Substitutions in a nanobody against a bacterial amidase

A leucine on a strand of the target, bacterial N-acetylmuramoyl-L-alanine amidase, lies where the binding loops of the starting nanobody converge. Every structure and binding effect described here is computed, not measured.

Target sequence: MRKITLIVIHCSANKAGSALRAADIDRYHRSLGWKCCGYHYVIPTDGTIEAGRPPEMTGAHCKDHNSHSIGICYIGGLDNDGKKPKDTRTEAQKAALRKLIEQLHQRYPKALIVGHHDLNRQKACPCFHVTAEYIDLQP

Starting nanobody: QLQLVESGGGLVQAGGSMRLSCAASGFIGDALMGWHRQAPGKQRELVAKIYFEWTYYDDSVKGRFTISRDNTKNTVYLQMNSLKVEDTAVYYCAARAEVRGVIEEYWGQGTQVTVSS

The two are predicted to dock like this:
Amino acid sequence: MRKITLIVIHCSANKAGSALRAADIDRYHRSLGWKCCGYHYVIPTDGTIEAGRPPEMTGAHCKDHNSHSIGICYIGGLDNDGKKPKDTRTEAQKAALRKLIEQLHQRYPKALIVGHHDLNRQKACPCFHVTAEYIDLQP
Amino acid sequence: QLQLVESGGGLVQAGGSMRLSCAASGFIGDALMGWHRQAPGKQRELVAKIYFEWTYYDDSVKGRFTISRDNTKNTVYLQMNSLKVEDTAVYYCAARAEVRGVIEEYWGQGTQVTVSS
């Protein structure tokens, strides 16, 4: 079992309201030569929590941190024109993220909860302050 | 290894104020920092935590206590106002950081705060 020290939140960098799902991300990542979806969980705009890569497998979502992290990706993160980073989370996605992160916190109570930007300052992903939103769930 | 040293504790009258300091031996800007306290015969409990600029407080101290940090001095503070006898405890500074796949956890030795009626 992988030792998990980070729960990392991402966005897919898609327009607000995108209809993409975990299967679409999986197809895209396989087209890059990857084994499967690089994220462990994907949350489409309707708030469904969909499985990506099995949690037992090392992800492909965050350079230097894949071996010891769980990656969660919500579909969205760009404005309606697809040009500027934006917090596009629907209310359903916000609720699903919260629920999933609470479950993961119970399983990995010592893991820090961060956004991709907190590990790579060149990224706007996930376009909201993860460390603020989940401060109550930090170890 | 990061070392944490608390200071600023002592005796204070109820209703008074006190500021605790926690000096770290190294950079703490990306660490989850916190203050905990342990009253006689009780379990250690969270008082406040800070991660980057974001803060969280136990309900018993919200509105009275303020956690802050100065990353240029590697120091975390706890400003305690409107102190109550129930705040009497040893106060501990804690740090948690992820370093190369491991959560490293550090604690100070504590500083006594005694609130007299």

Numbering runs sequentially along each chain, without an antibody scheme. Substitutions are always in the binder's loops, CDR1, CDR2 and CDR3. Each trial is made from and compared with the parent sequence, the best design up to that point.

Q: Binder Ile103, in CDR3, rests against target Thr5, Lys110 and Leu112. What does Ile103Val do?

A: Predicted affinity falls sharply, and the nanobody cannot be placed reliably. Valine is only one carbon smaller, so the reach of isoleucine may matter.

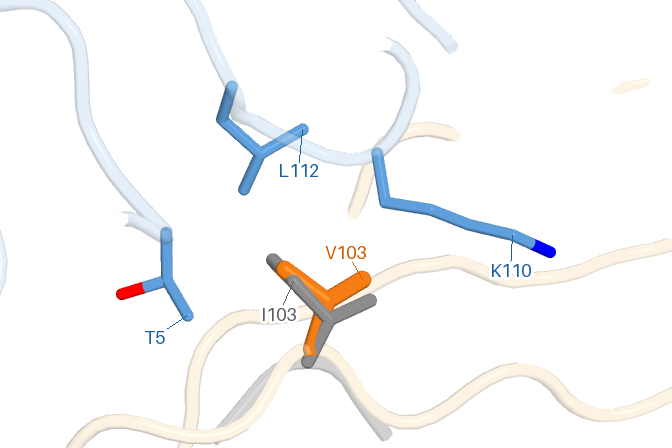
Ile103Val near target Thr5, Lys110 and Leu112, with the old side chain gray, the new one orange and target residues blue. The close-ups each come from a single predicted structure, whose polar contacts are dashed; the text counts only contacts that most of the models share.

Q: Gly101 in CDR3 grazes target Thr5 and His68. How does Gly101Ala fare?

A: It is predicted to bind far worse. Alanine lies against target His68, but the loop may need glycine's small size or backbone freedom.

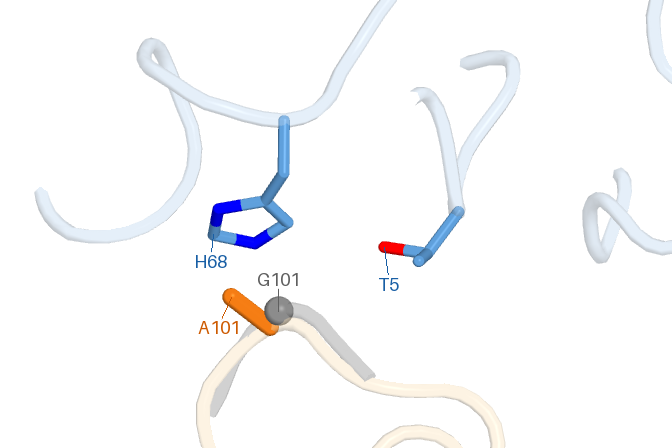
Gly101Ala beside target Thr5 and His68.

Q: Leu32 in CDR1 contacts target Leu112, Gln138 and Pro139. In CDR3, Ala97 brushes target Leu112, and Ile103 meets target Thr5, Lys110 and Leu112. What follows from Leu32Tyr/Ala97Val/Ile103Val?

A: The variant is a much poorer predicted binder, with no dependable placement. Ile103Val is damaging alone, so the other substitutions cannot be judged.

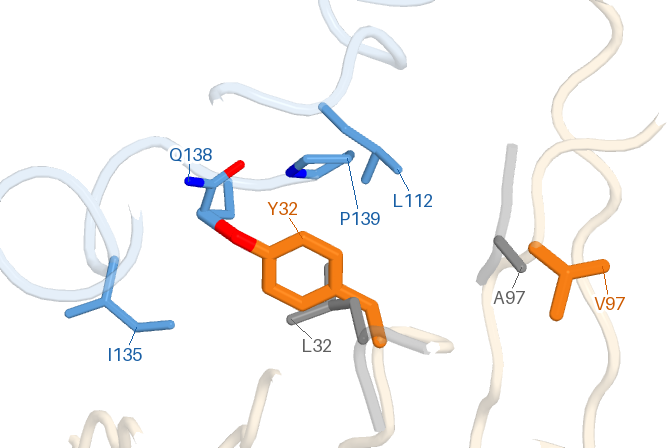
Leu32Tyr and Ala97Val near target Leu112, Gln138 and Pro139.

Q: Glu98 in CDR3 touches target Leu6 and hydrogen-bonds to target His68. What happens with Glu98Val?

A: Predicted affinity falls steeply, and the binding geometry becomes uncertain. Valine's side chain cannot hydrogen-bond, and in this parent sequence perhaps nothing makes up for that.

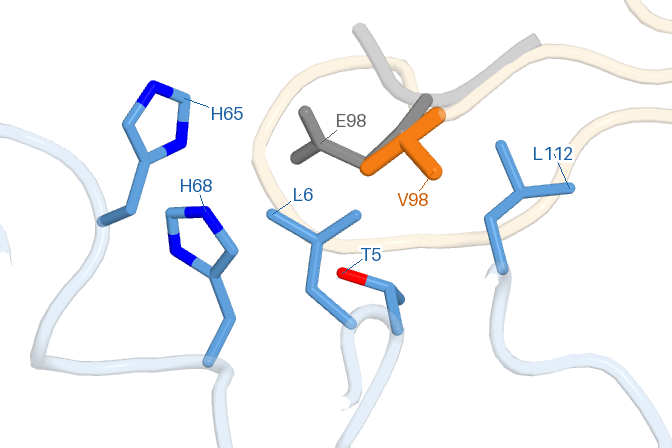
Glu98Val, overlaid on the parent's pose, near target Thr5, Leu6, His68 and Leu112.

Q: Tyr51 in CDR2 sits against target Leu112, Val114, Thr131 and Gln138. In CDR3, Glu98 meets target Leu6 and His68, while Val102 skims target Thr5. How does Tyr51Phe/Glu98Val/Val102Glu compare?

A: It is predicted to bind better and becomes the parent sequence. Phe51 keeps the tyrosine's partners, Val98 settles against target Thr5, Leu6 and Leu112, and Glu102 forms a salt bridge with target Lys3. Binder Phe52 now reaches target Asp118, and the Gly101 backbone hydrogen-bonds to target Thr5, although Ile103 leaves target Leu112. Nonpolar packing and the new charge pair may both help, but no substitution can be credited alone. The effect of Glu98Val evidently depends on what accompanies it.

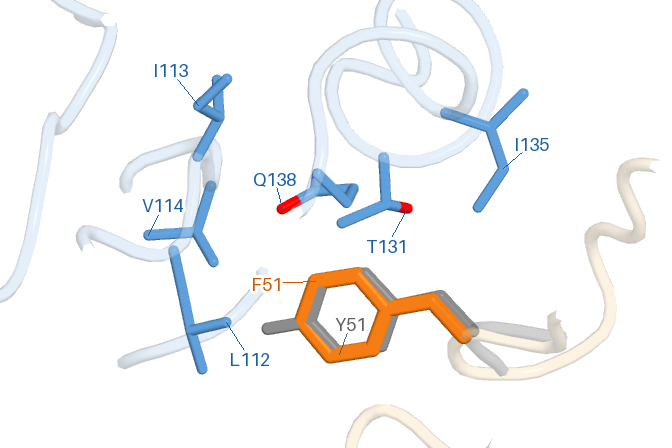
Tyr51Phe among target Leu112, Val114, Thr131 and Gln138.

Q: Lys49 in CDR2 hydrogen-bonds to the backbone of target Ile135 and Gln138. What is the effect of Lys49Ser?

A: The variant is predicted to bind much more weakly. Serine finds no lasting contact, and the nanobody sits differently. Lysine's long reach to the backbone carbonyls probably helps set the orientation.

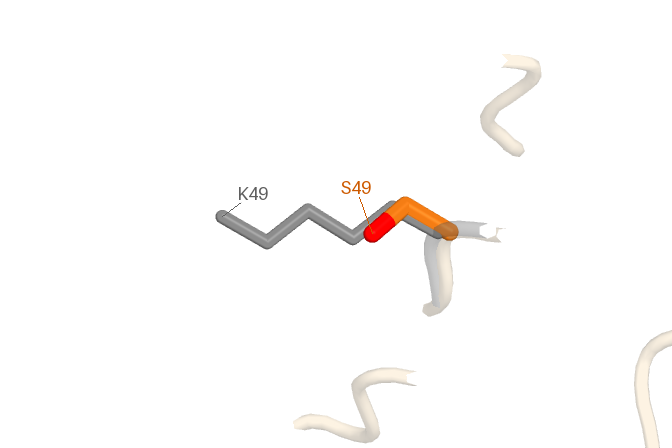
Lys49Ser, with the parent binder overlaid on the variant's pose.

Q: Trp54 in CDR2 lies across target His129, Thr131 and Ala132. Where does Trp54Ala rank?

A: Predicted affinity rises greatly, and the substitution is carried forward. Alanine tucks against target Ala132 and Ile135. A methyl group may let the loop sit against this helix more comfortably than a bulky indole does.

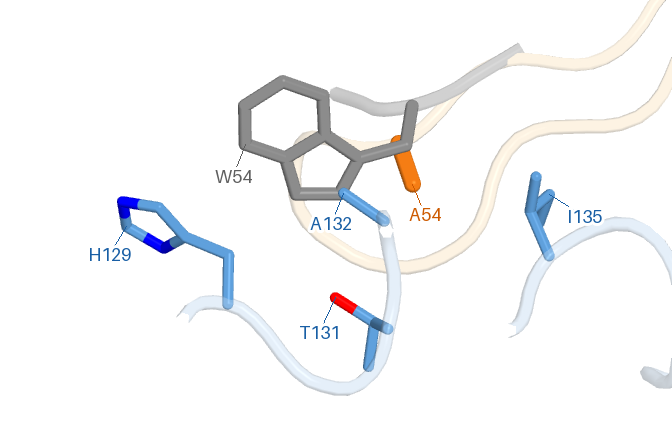
Trp54Ala beside target His129, Thr131, Ala132 and Ile135.

Q: Arg96 in CDR3 leans on target Pro139. What comes of Arg96His?

A: This is a better predicted binder and the new parent sequence. Histidine hydrogen-bonds to the backbone of target Lys110 and fits against Lys110, Leu112 and Pro139. Binder Glu105 gains a salt bridge to target Lys110, while Glu102 loses its packing against target Lys3. A compact, largely neutral ring plausibly suits a site beside lysine better than positive arginine does.

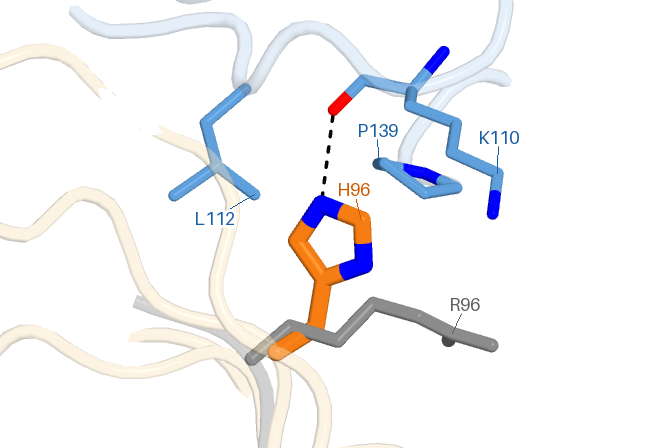
Arg96His near target Lys110, Leu112 and Pro139.

Q: Binder Ala54 touches target Ala132 and Ile135. How does Ala54Thr perform?

A: It is predicted to bind far worse. Threonine keeps those partners and adds hydrogen bonds to target Thr131 and the Ala132 backbone, but binder His96 loses target Lys110 and Leu112. The branched side chain may shift the nanobody, trading CDR3 contacts for local ones.

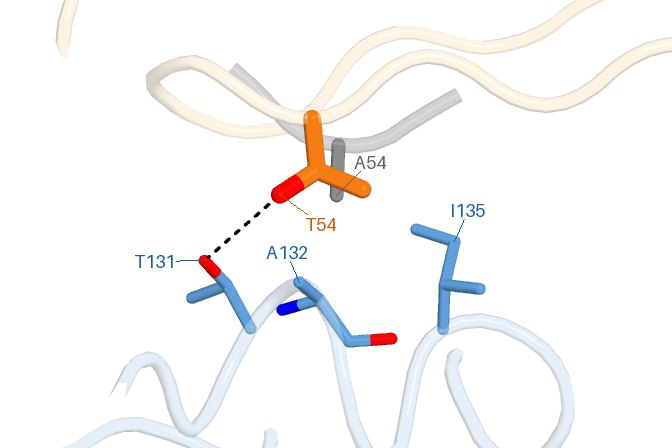
Ala54Thr beside target Thr131, Ala132 and Ile135.

Q: Phe52 in CDR2 rests on target Asp118, Arg121 and Thr131. What does Phe52Leu change?

A: Predicted affinity falls a long way. Leucine retains target Asp118 and Thr131 but misses Arg121, and binder His96 separates from target Lys110 and Leu112. A flat aromatic ring probably covers this patch better, since such rings pair well with arginine.

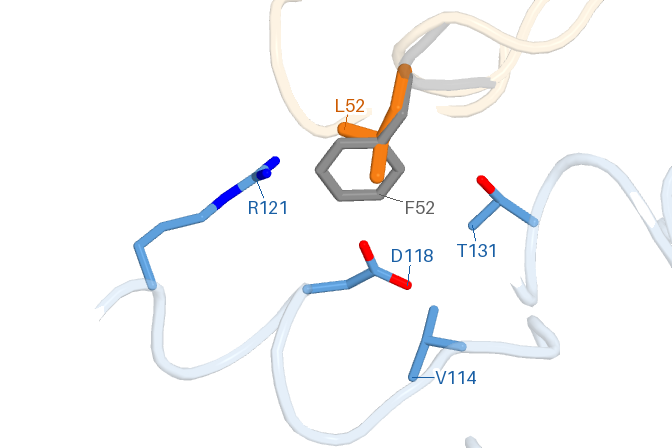
Phe52Leu near target Asp118, Arg121 and Thr131.

Q: Binder Phe52 meets target Asp118, Arg121 and Thr131, Ala54 meets target Ala132 and Ile135, and Glu105 in CDR3 pairs with target Lys110. What about Phe52Tyr/Ala54Phe/Glu105Met?

A: The variant scores far below the parent sequence, and its position on the target is unresolved. Renewed bulk at 54 and the missing charge at 105 are plausible causes, but neither is separated from the change at 52.

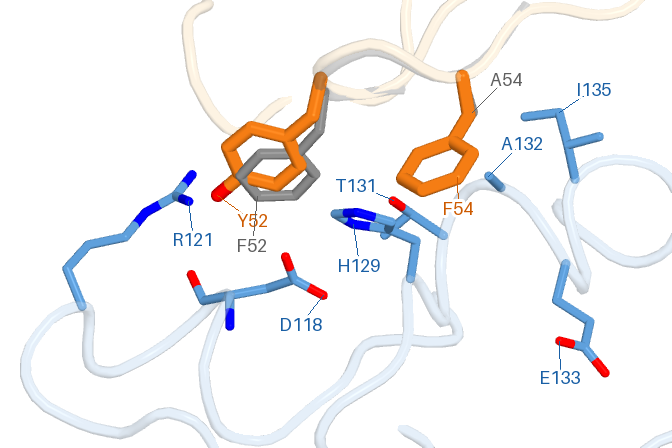
Phe52Tyr and Ala54Phe, overlaid on the parent's pose, near target Asp118, Arg121, Thr131 and Ala132.

Q: Binder Lys49 lies along target Ile135 and hydrogen-bonds to the backbone there and at Gln138. How does Lys49Thr fare?

A: It is a far poorer predicted binder. Threonine only grazes target Ile135, and binder Leu32 loses target Pro139, though Ala54 gains target Thr131 and Glu102 regains target Lys3. Like serine, threonine seems too short to replace lysine's bonds.

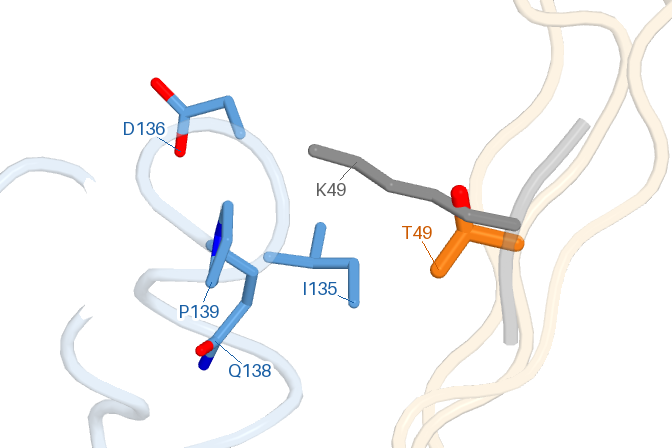
Lys49Thr near target Ile135, Asp136, Gln138 and Pro139.

Q: Tyr56 in CDR2 covers target Ile135 and Asp136. What results from Tyr56His?

A: Predicted affinity is about the same, and the parent sequence keeps tyrosine. Histidine touches the same residues, suggesting that either ring serves on this helix.

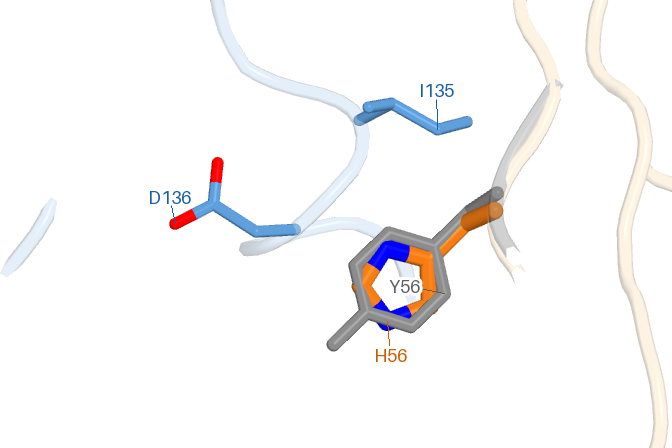
Tyr56His beside target Ile135 and Asp136.

Q: The backbone of binder Gly101 hydrogen-bonds to target Thr5. What happens with Gly101His?

A: The variant is predicted to bind much more weakly. Histidine contacts target His68, the bond to Thr5 is gone, and binder His96 loses target Lys110 and Leu112. Together with the alanine result, this suggests that the loop accommodates a side chain here poorly.

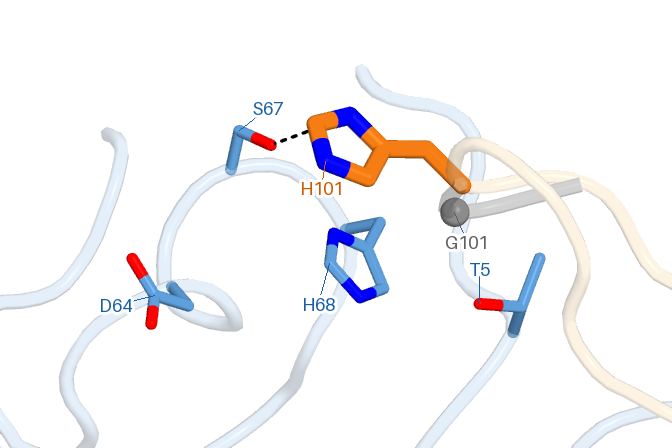
Gly101His near target Thr5 and His68.

Q: Binder Phe51 nestles among target Leu112, Val114, Thr131 and Gln138. Where does Phe51Arg rank?

A: It scores far below the parent sequence. Arginine keeps only target Thr131, and binder His96 and Glu105 both let go of target Lys110. The likely difficulty is placing a charge against nonpolar strand residues.

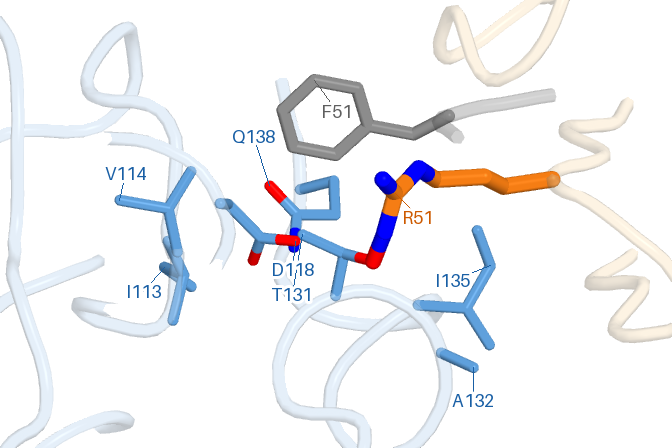
Phe51Arg near target Val114, Thr131 and Gln138.

Q: Binder Phe52 contacts target Asp118, Arg121 and Thr131, His96 engages target Lys110, Leu112 and Pro139, and Ile103 touches target Thr5 and Lys110. What does Phe52Asn/His96Phe/Ile103Tyr do?

A: It is predicted to bind worse. Asn52 hydrogen-bonds to target Asp118 and Thr131, and Tyr103 lies against target Lys110 and Pro139. Phe96 merely brushes target Leu112, which binder Phe51 no longer contacts. Losing histidine's hydrogen bond may contribute, but the effects cannot be separated.

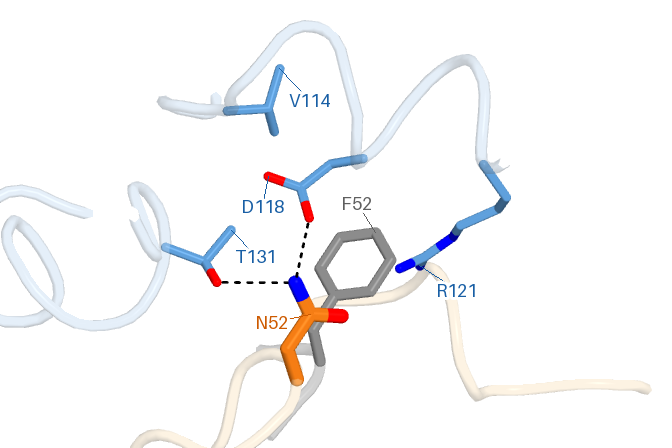
Phe52Asn near target Asp118, Arg121 and Thr131.

Q: Binder Ala54 faces the target helix at Ala132 and Ile135. How does Ala54Arg compare?

A: Predicted affinity falls sharply. Arginine hydrogen-bonds to target His129 and touches Ala132, while binder His96 comes away from target Lys110 and Leu112. As with threonine, a larger residue seems to gain a local bond at the expense of the overall fit.

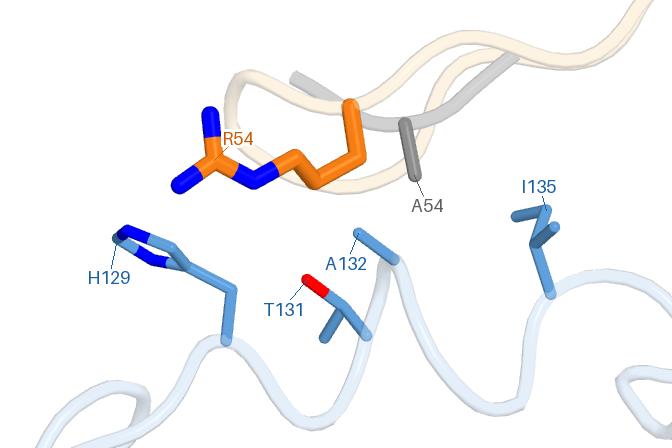
Ala54Arg beside target His129, Thr131, Ala132 and Ile135.

Q: Binder Glu105 forms a salt bridge with target Lys110. What is the effect of Glu105Asp?

A: Predicted binding is essentially unchanged, and glutamate stays. Aspartate makes the same bridge, probably because the flexible lysine adjusts to a shorter partner.

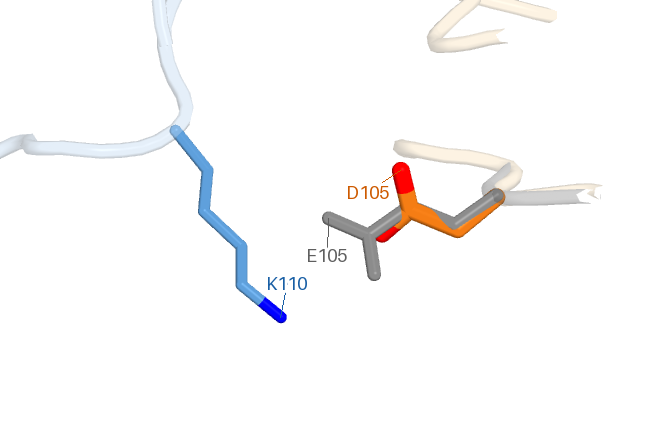
Glu105Asp beside target Lys110.

The best design overall carries Tyr51Phe/Trp54Ala/Arg96His/Glu98Val/Val102Glu. It is predicted to bind far more tightly than the start, and its interface is modelled with confidence.

Final sequence: QLQLVESGGGLVQAGGSMRLSCAASGFIGDALMGWHRQAPGKQRELVAKIFFEATYYDDSVKGRFTISRDNTKNTVYLQMNSLKVEDTAVYYCAAHAVVRGEIEEYWGQGTQVTVSS

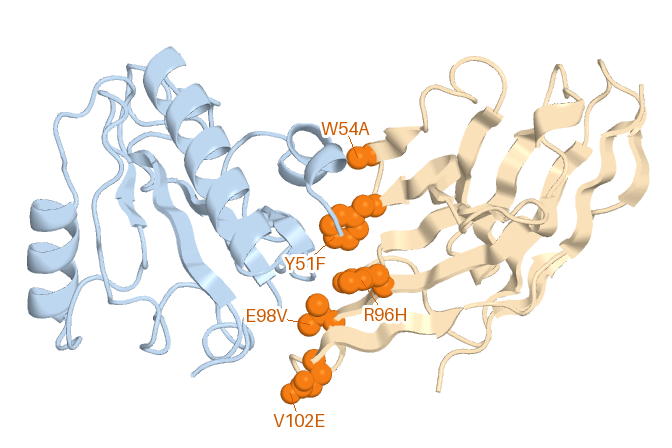
The whole final complex, with the target pale blue, the binder pale orange and side chains that differ from the start as orange spheres.

Against this target, the predictions favor a nonpolar center, with binder Leu32, Phe51 and Val98 gathered around target Leu112, although Val98 is supported only alongside Phe51 and Glu102. Around that center they favor hydrogen bonds to the target backbone, from a long lysine at binder position 49 to target Ile135 and Gln138, and from a compact histidine at 96 to target Lys110.

In CDR2, the predictions prefer phenylalanine at 52 and a small alanine at 54, and accept tyrosine or histidine at 56. In CDR3, they prefer glycine at 101 and isoleucine at 103, and accept either acidic residue at 105 opposite target Lys110. They argue against short side chains at 49, positive charge at 51, leucine at 52, larger residues at 54, a side chain at 101 and valine at 103. An added hydrogen bond in CDR2 appears to be a poor trade when binder His96 loses its hold across the interface.